# Side-chain replacements in a nanobody against a CheY-like protein

The starting design is a 118-residue nanobody (VHH) that sits against a largely helical face of its target, a CheY-like chemotaxis protein from Verrucomicrobiaceae.

Target sequence, possibly one domain of the protein: MSDTPISAPSAHGGPLKVLVVDDGRSSADVLGLFFELEGHQVTVVYDGSSALEKVREVPPDLIVMDLNMPGLSGYETAGMIREMEGGGGIHLYALSGGLADVEGVKAREAGFDGFLPKPVVPDDLRALLAGLPV

Starting nanobody: EVQLVESGGGLVQPGGSLRLSCTASGMDFDGNAMGWYRQAPGNQRELAATILGPDFKYYADSVKGRFTISRDKNTVYLQMNSLKPEDTAVYYCHLLARLEDGPFQSYWGQGTQVTVSS

Numbering runs sequentially along each chain and follows no antibody scheme. Every structure and effect described here comes from computed predictions of the interface, not from measurement.

Binder Ala33 (CDR1), Thr50 and Leu52 (CDR2) and Leu96 (CDR3) gather around a hydrophobic patch formed by target Leu33, Phe34 and Leu37. On one side, binder Phe56 reaches the target segment from Val120 to Leu125, and binder Tyr58 hydrogen-bonds to target Glu38. On the other, binder Phe104 lies over target Gly32, while binder Arg98 and Asp101 form salt bridges with target Asp29 and Arg25, respectively. All replacements are made in the binder.

## The margins of CDR1 and CDR3

The first candidate, Gly31Ser/Ala97Met, ranks higher than the starting design. Binder Gly31 only grazes target Asp29 and Leu33, whereas serine rests against Asp29. Position 97 makes no lasting target contact with either side chain. The nanobody also shifts, bringing its framework Gln44 onto target Ile6. Neither replacement can be credited alone, and both are carried forward.

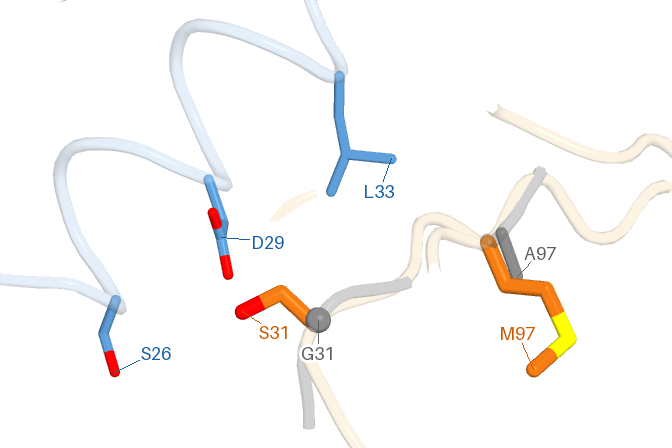
Gly31Ser/Ala97Met, with the old binder laid onto the new pose, old side chains in gray, new ones in orange and target Ser26, Asp29 and Leu33 in blue. In every panel, a dashed line is a polar contact in that particular model; the text follows the consensus of the predictions, so the two can differ.

## CDR2 beside target Phe34 and Pro122

With Phe56Met/Tyr58Ala, computed binding is essentially unchanged from the best design so far. Binder Phe56 touches target Val30, Phe34, Val121, Pro122 and Leu125, of which methionine keeps Val30 and Pro122. Alanine at 58 reaches only target Pro122, giving up the tyrosine's contacts with target Phe34 and Arg126 and its hydrogen bond to Glu38. The pair is not kept.

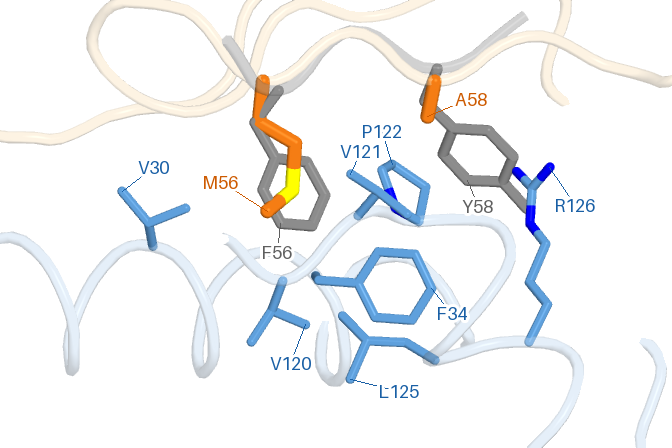
Phe56Met/Tyr58Ala among target Val30, Phe34, Pro122, Leu125 and Arg126.

For Phe56Met alone, predicted affinity increases, and this candidate becomes the best design so far. Methionine again touches only target Val30 and Pro122, so added contact does not explain the gain; a flexible side chain may simply fit here more easily than a rigid ring. Comparison with the preceding candidate suggests that removing binder Tyr58 cancels the benefit.

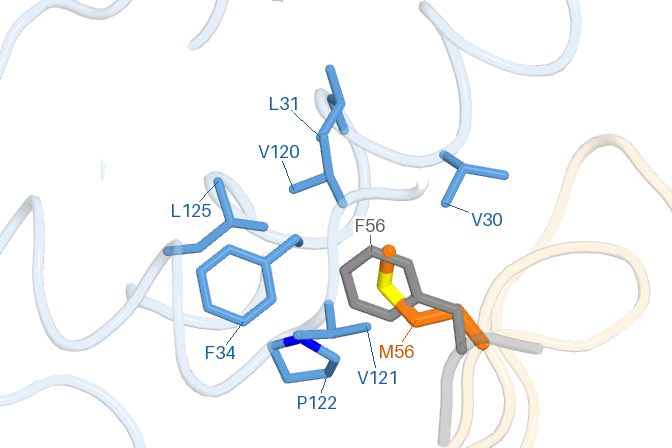
Phe56Met beside target Val30, Phe34, Val121, Pro122 and Leu125.

Tyr58Ser/Ser106Thr ranks far lower. Binder Tyr58 lies against target Phe34, Glu38, Pro122 and Arg126 and hydrogen-bonds to Glu38. Serine retains the Pro122 contact and hydrogen-bonds to Arg126, but the salt bridge from binder Asp61 to that arginine disappears. Since position 106 has no stable contact before or after, the missing ring is the likelier cause, although the two replacements are not separated.

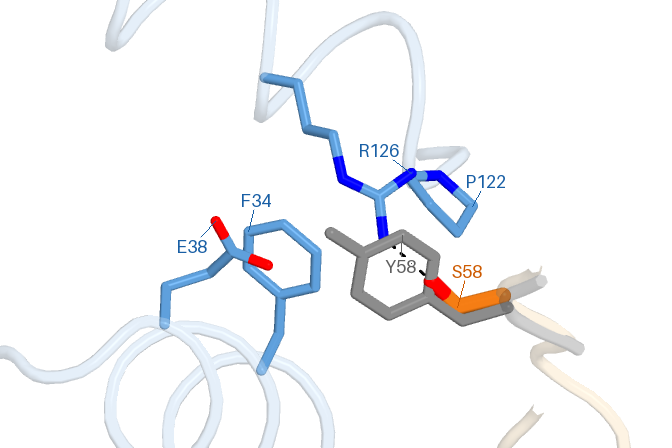
Tyr58Ser with target Phe34, Glu38, Pro122 and Arg126.

## CDR3 along target Asp29 and Glu36

Lys57Tyr/Arg98Glu sends computed binding sharply down. Binder Arg98 forms a salt bridge with target Asp29, leans on target Val44, and hydrogen-bonds to the Val44 backbone and to target Tyr46. Glutamate loses these bonds and puts a negative charge next to Asp29. That reversal probably dominates, as both lysine and tyrosine at 57 merely brush target Pro122.

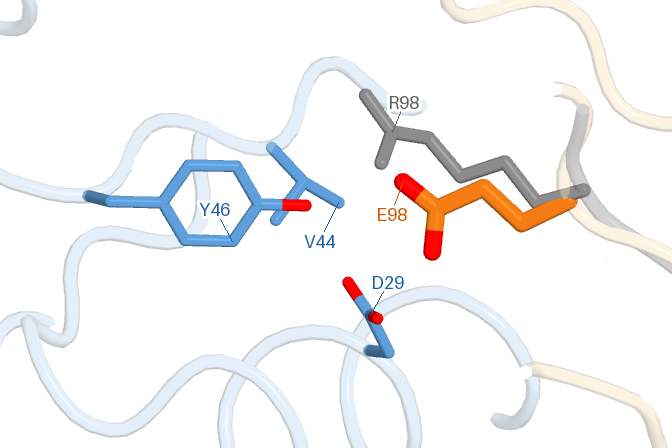
Arg98Glu with target Asp29, Val44 and Tyr46.

Arg98Pro ranks lower than the best design so far. Proline has no charge or hydrogen-bond donor to offer target Asp29, Val44 and Tyr46, and makes only glancing contact with target Leu33. Binder Trp108 also leaves target Pro5. Losing the arginine thus appears costly even without charge repulsion, though proline may also constrain the loop.

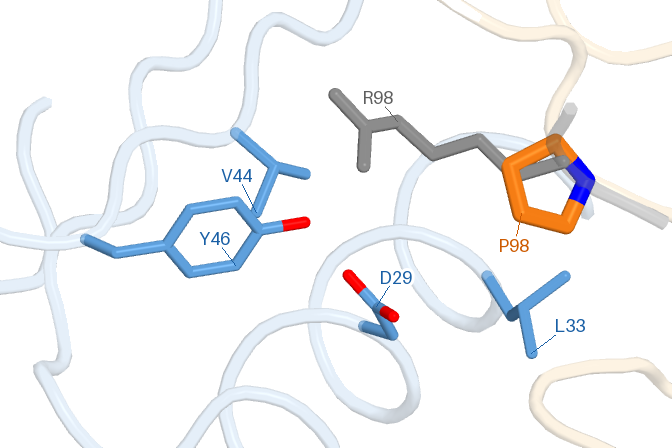
Arg98Pro near target Asp29, Leu33, Val44 and Tyr46.

With Phe104Arg, predicted affinity decreases. The phenyl ring covers target Gly32, Leu33, Glu36 and Val42, and arginine exchanges this for a salt bridge to Glu36. The pose shifts, separating binder Tyr58 from target Pro122 and Arg126 and breaking the salt bridge of binder Asp61. A helical glycine leaves a shallow surface that plausibly suits a flat ring better than a charged chain.

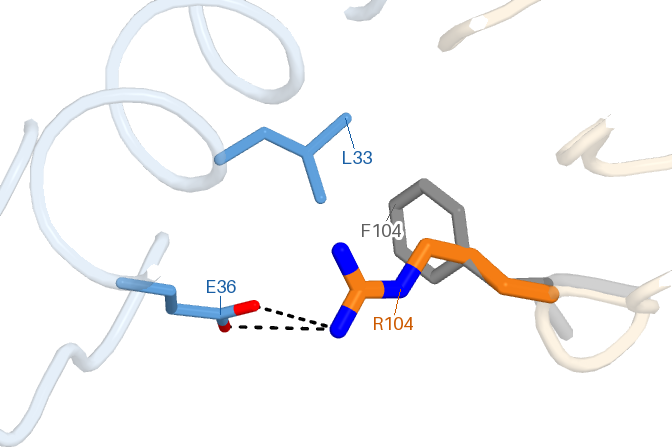
Phe104Arg with target Leu33 and Glu36, the old binder laid onto the new pose.

## The target helix from Leu33 to Glu38

Thr50His/Pro54Ile ranks about level with the best design so far and is not adopted. Histidine settles against target Leu37, which threonine scarcely reaches, and binder Ala33 and Leu47 gain contacts with target Leu33 and Leu37, respectively. Position 54 has no persistent contact in either form. The added packing brings no net advantage.

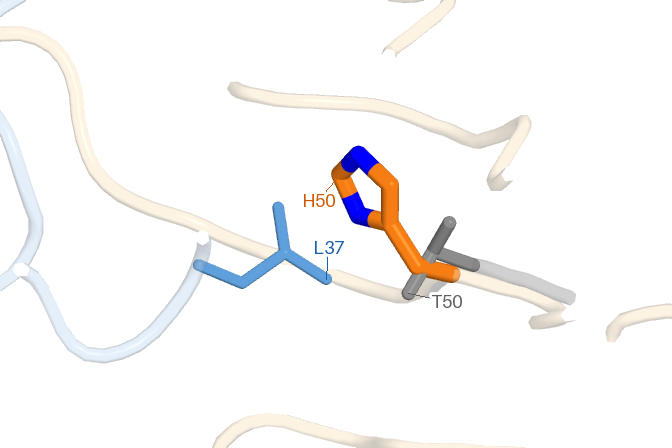
Thr50His beside target Leu37.

For Leu52Tyr/Arg98Lys, predicted affinity decreases steeply. Binder Leu52 spans target Leu33, Phe34 and Leu37, while tyrosine misses Leu33. Lysine at 98 stays against target Asp29 and Val44 but, despite its positive charge, reproduces neither the salt bridge nor the hydrogen bonds of arginine. Binder Tyr58 also loses target Phe34 and Glu38. Either replacement, or both, could be responsible.

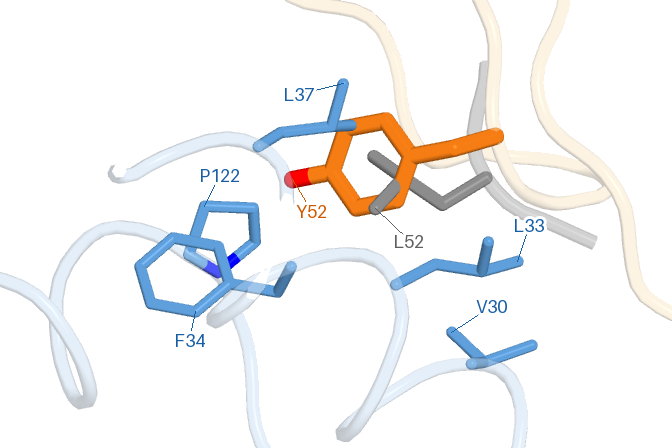
Leu52Tyr among target Val30, Leu33, Phe34, Leu37 and Pro122.

Thr50Val ranks lower. Exchanging a hydroxyl for a methyl firms up contact with target Leu37, but binder Tyr58 leaves target Phe34 and trades its hydrogen bond with target Glu38 for one with Arg126. Binder Tyr37 also loses target Pro5. These indirect changes may outweigh the local gain.

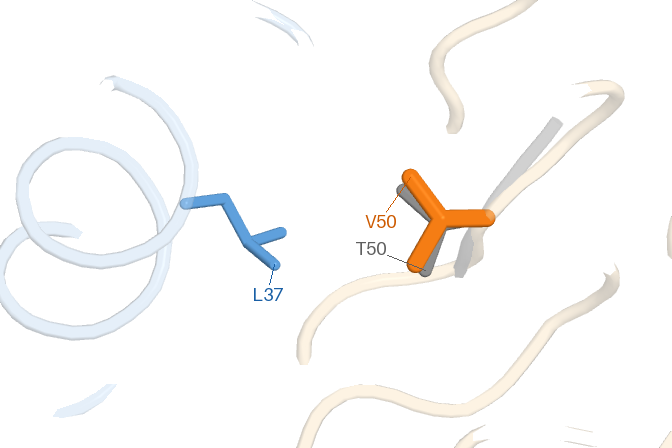
Thr50Val beside target Leu37.

With Tyr58Phe, computed binding goes down. The ring still meets target Glu38 and Arg126, but the hydrogen bond to Glu38 is gone, along with the contacts to target Phe34 and Pro122. Because only a hydroxyl is removed, that group probably both supplies a useful bond and holds the ring in place.

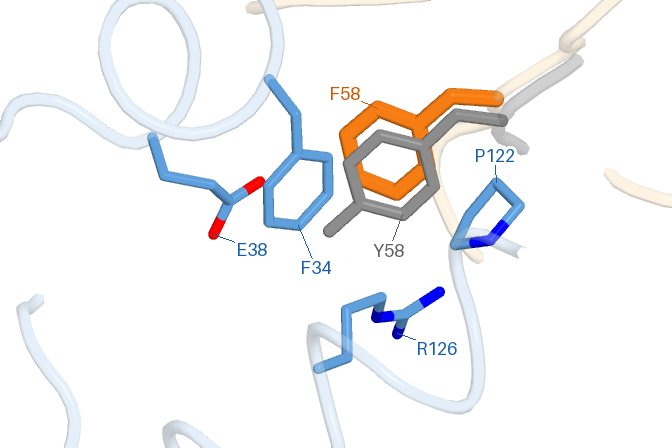
Tyr58Phe with target Phe34, Glu38, Pro122 and Arg126.

Leu52Lys ranks far lower. The nanobody cannot be placed reliably on the target, so the lysine's contacts are unknown. The leucine it replaces sits among target Leu33, Phe34 and Leu37, where burying a charge would be expected to carry a heavy penalty.

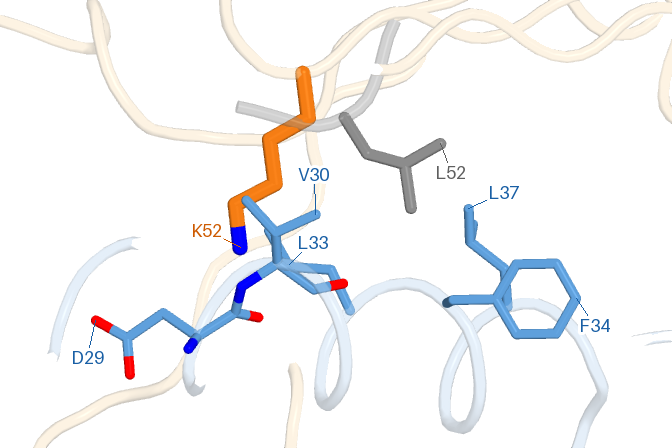
Leu52Lys laid onto the earlier design's pose, with target Asp29, Val30, Leu33, Phe34 and Leu37.

Ala33Leu brings a large decrease in predicted affinity, and its docking is likewise too uncertain to interpret. Binder Ala33 lies just within reach of target Leu33 and Leu37. Leucine would match their hydrophobic character, so the difficulty may be a lack of room, either at the interface or between the binder's own loops.

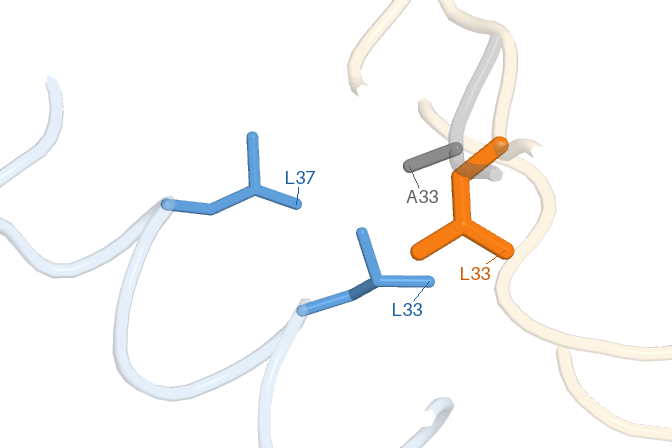
Ala33Leu laid onto the earlier design's pose, with target Leu33 and Leu37.

Leu52Phe/Tyr58Trp ranks far below the best design so far. Phenylalanine keeps the leucine's partners and adds target Val30, which binder Met56 loses. Tryptophan covers the same target residues as tyrosine but lacks the hydrogen bond to target Glu38. The salt bridge between binder Lys64 and target Asp123 also disappears. The larger rings may disturb the fit, but this pair alone cannot apportion the loss.

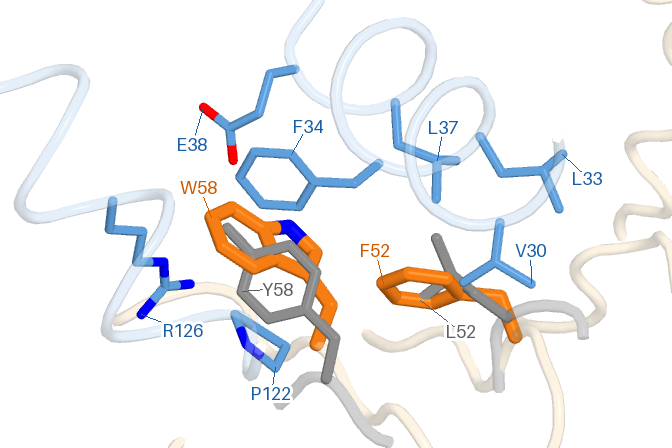
Leu52Phe/Tyr58Trp with target Val30, Leu33, Phe34, Leu37, Glu38, Pro122 and Arg126.

With Leu52Phe alone, computed binding again goes far down, so this replacement is sufficient for a large loss. The ring touches target Val30 as well as Leu33, Phe34 and Leu37, yet binder Tyr37, Tyr58 and Asp61 lose their respective links to target Pro5, Pro122 and Arg126. Extra bulk at the center plausibly keeps the surrounding interface from closing.

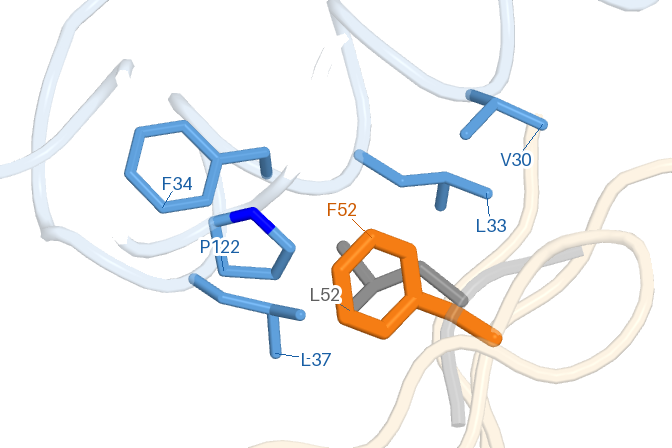
Leu52Phe among target Val30, Leu33, Phe34, Leu37 and Pro122.

## The whole interface

The best design overall carries Gly31Ser/Phe56Met/Ala97Met. It ranks far higher than the starting design, and its interface is predicted with moderate confidence.

Final nanobody: EVQLVESGGGLVQPGGSLRLSCTASGMDFDSNAMGWYRQAPGNQRELAATILGPDMKYYADSVKGRFTISRDKNTVYLQMNSLKPEDTAVYYCHLLMRLEDGPFQSYWGQGTQVTVSS

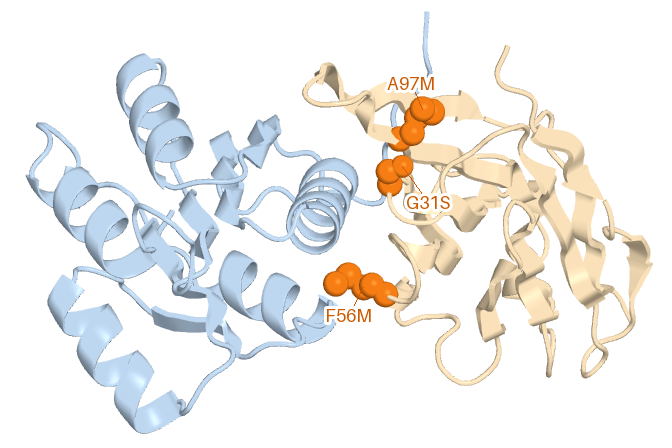
The final complex, with the target in pale blue, the binder in pale orange and side chains that differ from the start as orange spheres.

The predictions favor a closely fitted hydrophobic center over target Leu33, Phe34 and Leu37, with leucine at binder position 52, a small residue at 33 and methionine in preference to phenylalanine at 56. On the flanks they favor tyrosine at 58 for target Glu38, arginine at 98 for target Asp29, Val44 and Tyr46, and phenylalanine at 104 over target Gly32. Binder Ser31 and Met97 are supported only as a pair.

Other modelled contacts remain untested. Binder Leu96 joins the hydrophobic center, and binder Glu100 and Asp101 pair with target Arg25. In the framework, Asp61 and Lys64 pair with target Arg126 and Asp123, while Tyr37, Gln44 and Trp108 meet target Pro5 or Ile6.

The predictions disfavor a ring or a positive charge at binder position 52, added bulk at 33, valine at 50, arginine at 104, and replacements that sacrifice the polar bonds of binder Tyr58 or Arg98. On this target they favor preserving the fit and those bonds over simply adding contacts.